# Exploring mutations in a minibinder against a winged helix DNA-binding protein

The target is a winged helix DNA-binding protein from Hyphomicrobiales, possibly a single domain of it: MKASRAILRADDEAEPADAAAASHASPVTARAGMDRSARIRAMLREHTMRSRLFRGSGLVDPGWNMLLDLMLAHLEGRQLYLSSLCVAAGQPITNGKRRVAQLIADGLVQRETDRADRRRVLVSLTQSGLERLSTYLDQIDRDDTGRRQA

The starting design is a 72-residue minibinder: SDEQIRRAAEMFGMTPDEIREVRRRLASGEPVDYAEYQGLSEDDLAYLRSRGIDANEEFERLFREVFRRLRQ

The binder's fourth helix lay across a mixed surface, meeting the target's charged D69 and R120, polar S84, and nonpolar L80, V87 and A88. Its first and fifth helices approached the target's G90–T94 stretch. Each design below was compared with its parent, the best design up to that point. All structures and outcomes here come from computation, not from measured affinities.

## S50W

Binder S50, in helix 4, made a backbone hydrogen bond to target R41. Replacing it with tryptophan was expected to enhance affinity, and this design became the parent. W50 rested against target L72, E76 and R78, probably covering surface that serine could not reach. Nearby, binder D43 gained contact with target Y81 and a salt bridge to R120.

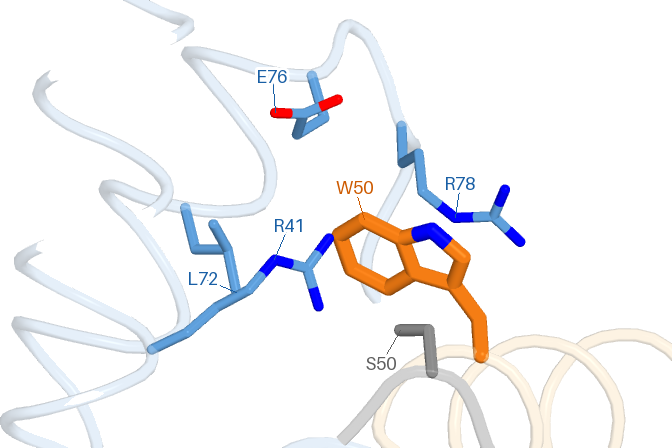
S50W with target R41, L72, E76 and R78, showing the old side chain in gray, the new one in orange and target residues in blue. In every panel, a dashed line is a polar contact in that particular model; the description keeps to bonds found in a majority of the models.

## Q38H

Q38, in the binder's third helix, only grazed target I93. The histidine design was expected to be a weaker binder and was set aside. H38 sat more closely against I93, but binder D43 lost its links to target Y81 and R120, and binder D44 its hydrogen bond to S83. Those losses may have outweighed the local gain.

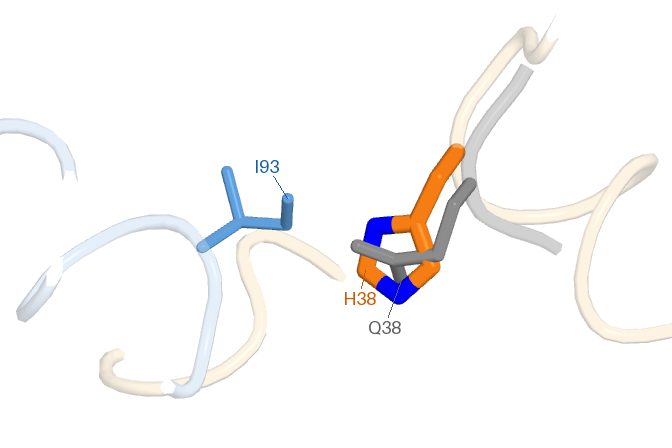
Q38H near target I93, with the old binder superimposed on the new pose.

## D44W

Binder D44, in helix 4, hydrogen-bonded to target S83 and S84 and formed a salt bridge with R120. Tryptophan here was expected to reduce affinity sharply. The complex could not be modelled reliably, so its contacts are unknown. A bulky, neutral ring is presumably a poor substitute for a small carboxylate among hydroxyls and a positive charge.

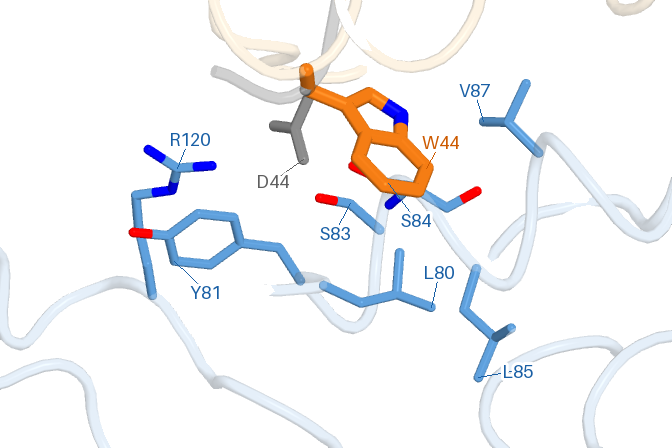
D44W placed on the parent's pose, near target S83, S84 and R120.

## R51H

From helix 4, binder R51 touched target L44 and D69, forming a salt bridge with the latter. With histidine, a much weaker binder was expected, and no dependable pose emerged. Histidine is shorter and mostly uncharged at neutral pH, so it probably could not sustain the pairing with D69.

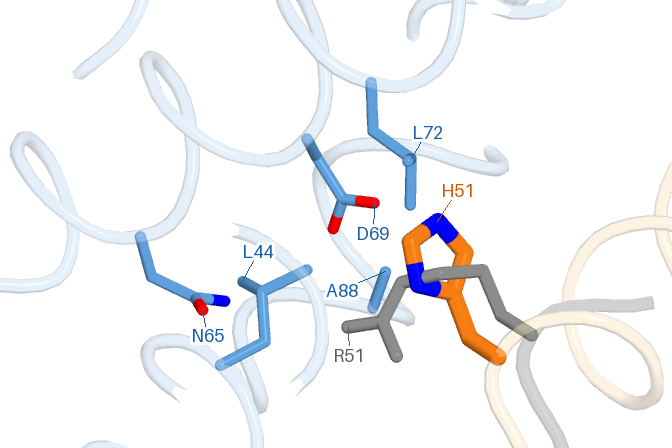
R51H placed on the parent's pose, near target L44 and D69.

## L62Q

Binder L62, in helix 5, lay against target G90, Q91 and P92. A large drop in affinity was expected for the glutamine design. Q62 touched the same residues, so the contacts alone do not explain this. Burying a polar amide against backbone and a proline ring may cost more than burying leucine.

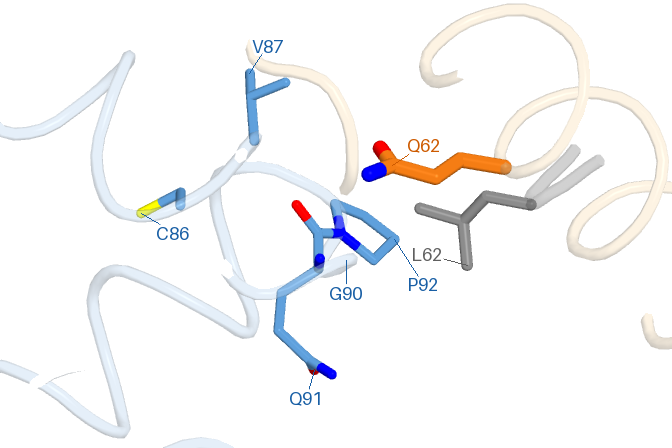
L62Q beside target G90, Q91 and P92.

## Y47S

Y47, in the binder's fourth helix, hydrogen-bonded to target D69 and leaned against L80. Serine was expected to reduce affinity greatly, and the binder's placement became uncertain. Although serine also has a hydroxyl, it is likely too short to reach D69 or cover L80.

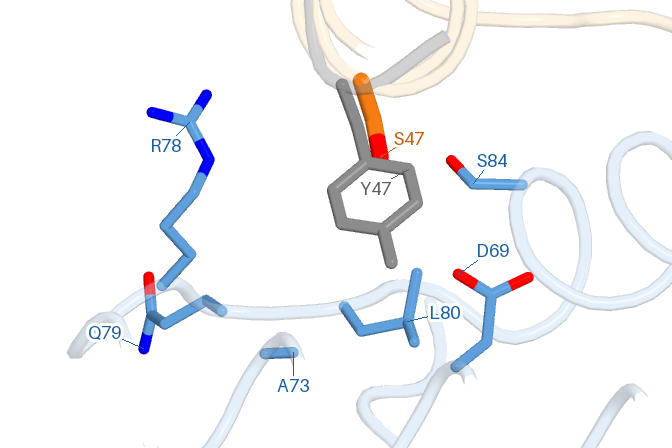
Y47S placed on the parent's pose, near target D69 and L80.

## Y47L

The same tyrosine, spanning target D69 and L80, was next changed to leucine. This design was expected to be a far weaker binder. L47 still met L80 but could not hydrogen-bond to D69, and binder D43 lost target Y81 and R120. Nonpolar contact alone seemed insufficient here.

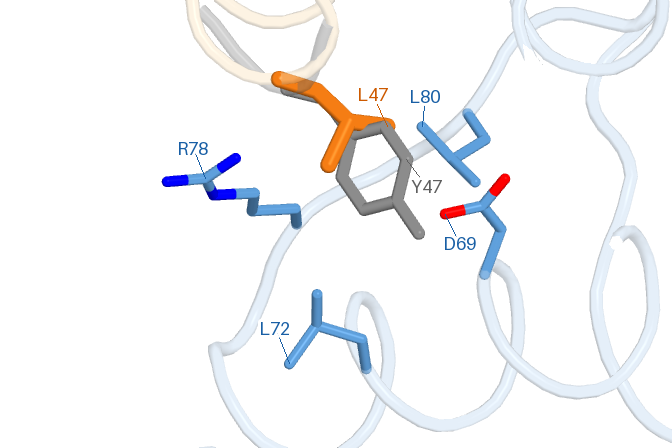
Y47L near target D69 and L80, with the old binder superimposed on the new pose.

## L48V

Binder L48, in helix 4, covered target V87 and A88. Shortening it to valine was expected to reduce affinity. V48 retained V87 but no longer reached A88, suggesting that this patch needs leucine's length. Valine's lower preference for helices may also have contributed.

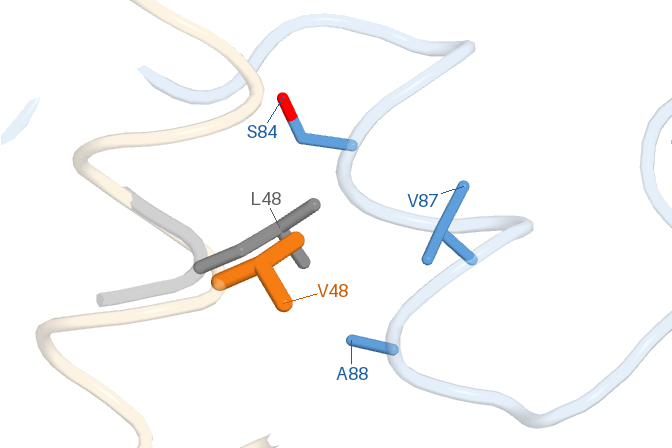
L48V beside target V87 and A88.

## Y47M

Methionine was then tried in place of binder Y47, the partner of target D69 and L80. Expected affinity fell steeply. M47 touched target Q79, L80, Y81 and S84, and binder W50 gained contacts with A73 and E76, but the hydrogen bond to D69 was gone. A wider spread of contacts apparently could not replace tyrosine's ring and well-placed hydroxyl.

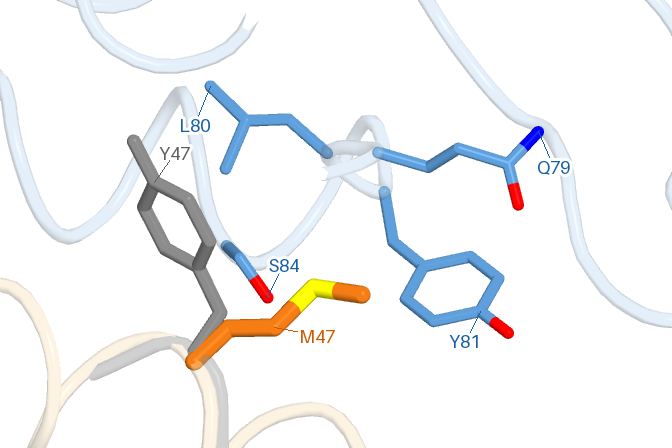
Y47M near target Q79, L80, Y81 and S84, with the old binder superimposed on the new pose.

## E58V

Binder E58, in helix 5, formed a salt bridge with target R52. The valine design was expected to be a stronger binder and became the parent, with W50 retained. V58 settled against target V87 and G90, while binder Y47 gained contact with S84 and binder F59 with I93. Extending the nonpolar interface was probably worth more than a salt bridge that had to compete with water.

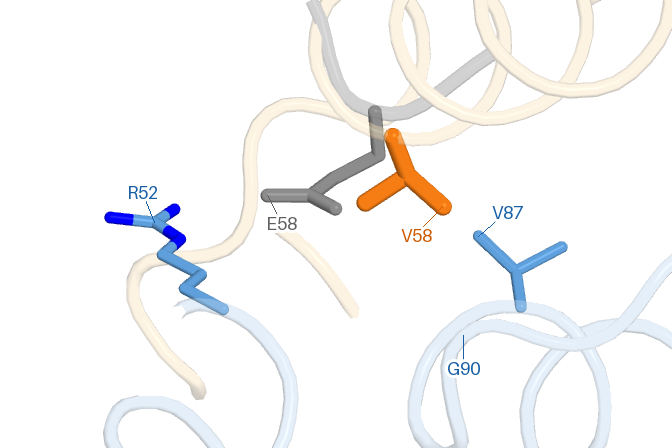
E58V with target R52, V87 and G90.

## L62F

Binder L62, still against target G90, Q91 and P92, was enlarged to phenylalanine. This was expected to reduce affinity considerably. F62 kept only P92, while binder V58 lost target V87 and binder F59 lost I93. The rigid ring may have displaced helix 5, so hydrophobicity without the matching shape appeared inadequate.

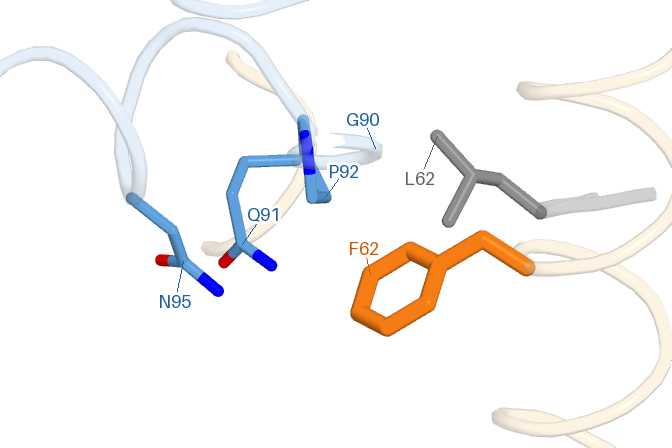
L62F near target G90, Q91 and P92.

## E10D

E10, in the binder's first helix, hydrogen-bonded to target T94 through its backbone. Aspartate was expected to leave affinity essentially unchanged, and the parent stayed. D10 made the same bond, which plausibly explains the tolerance: shortening a side chain need not disturb a main-chain contact.

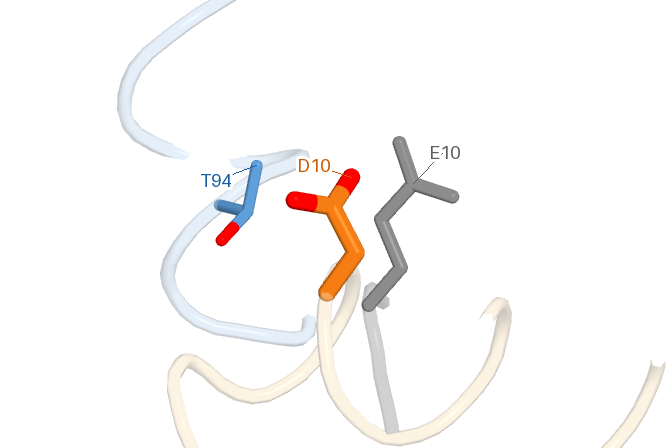
E10D beside target T94.

## R51Q

Binder R51, salt-bridged to target D69, was changed to glutamine. The result was expected to be a much weaker binder. Q51 could still hydrogen-bond to D69, but the charge pairing vanished, and binder F59 lost target I93. Together with R51H, this suggests that polarity cannot replace a long, positively charged side chain here.

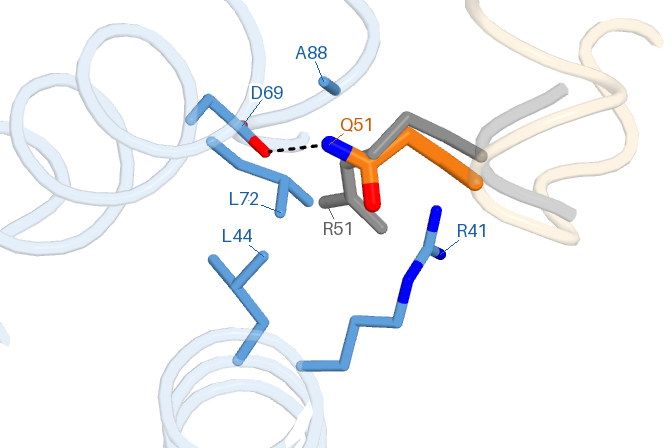
R51Q with target D69 and nearby R41, L44, L72 and A88.

## L62E

Glutamate was the next replacement for binder L62 at the target's G90–P92 loop. It was expected to reduce affinity severely. E62 touched only P92, and binder D44 lost its bond to the target S84 backbone. Partly burying a charge is likely costly, and the substitutions at position 62 together point to a need for both leucine's shape and its nonpolar character.

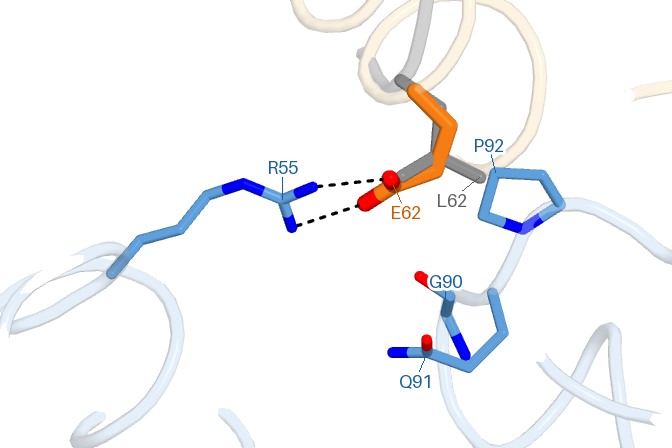
L62E near target R55, G90, Q91 and P92.

## F12L

Binder F12, in helix 1, rested on target P92. With leucine, the design was expected to bind far more weakly. L12 left P92 and merely brushed I93, while binder M11 also lost P92 and binder L40 lost V87. Aromatic faces stack well against proline, and this one may have helped seat its neighbours.

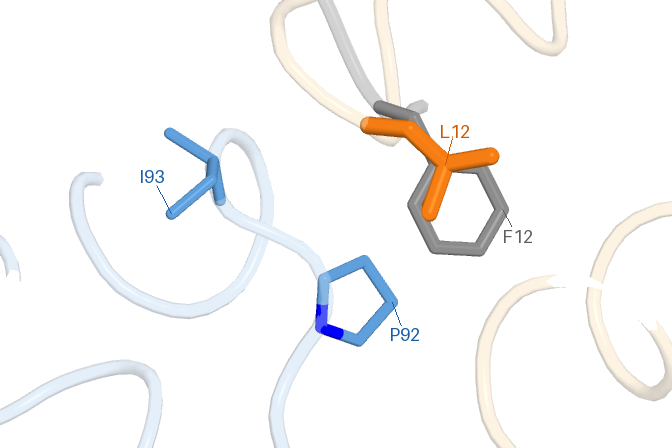
F12L near target P92 and I93.

## W50S

Binder W50, lying against target L72, E76 and R78, was returned to serine with V58 still present. The reversion was expected to reduce affinity substantially. S50 made only glancing contact with target R41 and R78, and binder Y47 lost S84. The tryptophan's broad surface therefore seemed to matter in this parent too.

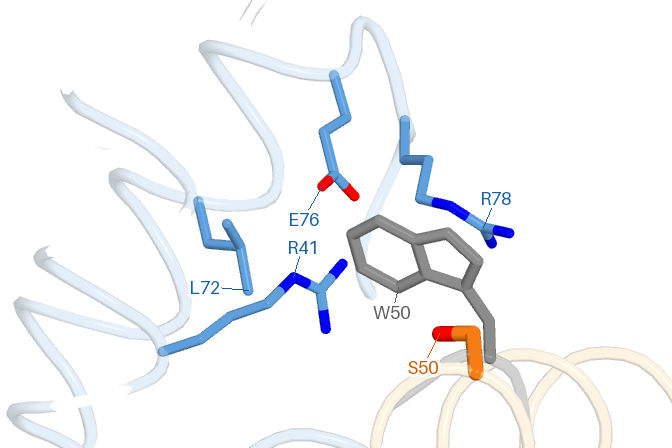
W50S with target R41, L72, E76 and R78.

## W50E

Glutamate also replaced binder W50 on the target's L72, E76 and R78 patch. A far weaker binder was expected. E50 formed a salt bridge with R78, but it lost L72 and sat near the similarly charged E76. Repulsion and lost coverage probably outweighed the new ion pair.

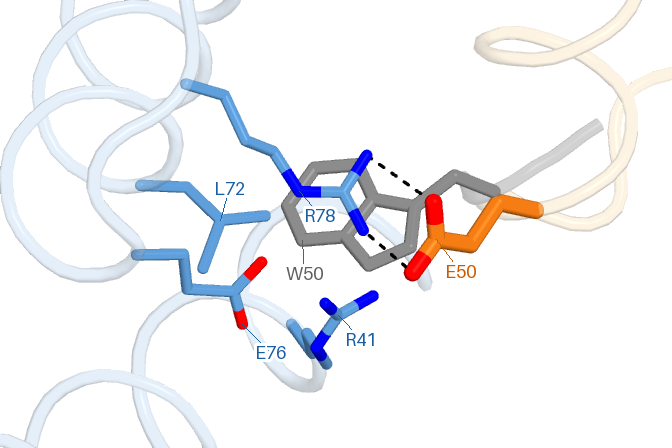
W50E with target L72, E76 and R78.

## E57D

Binder E57, in helix 5, formed a salt bridge with target R52. No appreciable change in affinity was expected from aspartate, so the parent was kept. The shorter D57 scarcely reached R52, suggesting that this bridge contributed little, much as its neighbour at position 58 had proved replaceable.

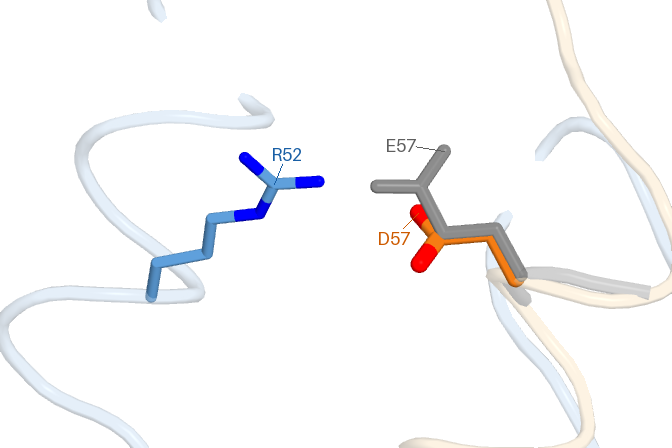
E57D beside target R52.

## The resulting design

The best design combined S50W and E58V. It had a confidently modelled interface and was expected to be a stronger binder than the starting design.

Its sequence is: SDEQIRRAAEMFGMTPDEIREVRRRLASGEPVDYAEYQGLSEDDLAYLRWRGIDANEVFERLFREVFRRLRQ

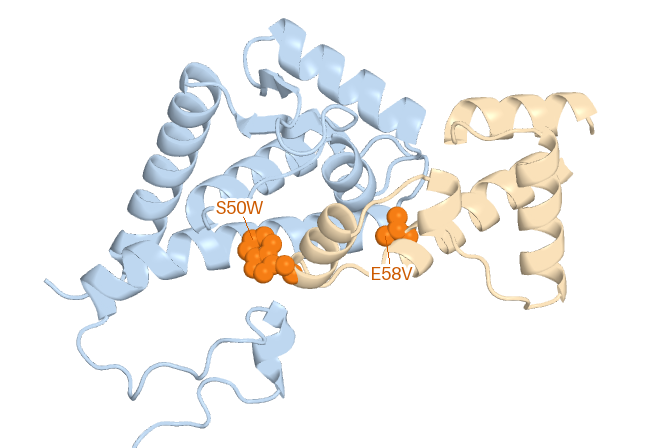
The final complex, with the target in pale blue, the binder in pale orange and the side chains of W50 and V58 as orange spheres.

## What this target wants from a binder

Along binder helix 4, the predictions favor a small acid at position 44 for target S83 and S84, with Y47 and R51 both engaging target D69. They also favor leucine at 48 to span target V87 and A88, and a broad aromatic side chain at 50 to cover L72, E76 and R78.

Around the target's V87 and G90–P92, they favor closely fitted nonpolar binder residues: valine at 58, leucine at 62 and phenylalanine at 12. Binder positions 10 and 57 appear to accept either acidic residue.

The predictions argue against shrinking the nonpolar anchors, putting polar or bulkier groups at 62, crowding position 44, or giving up either side-chain partner of D69. A new contact, as with H38 or E50, was not enough to raise predicted affinity when others were lost, and the salt bridges to target R52 mattered less than the one to D69.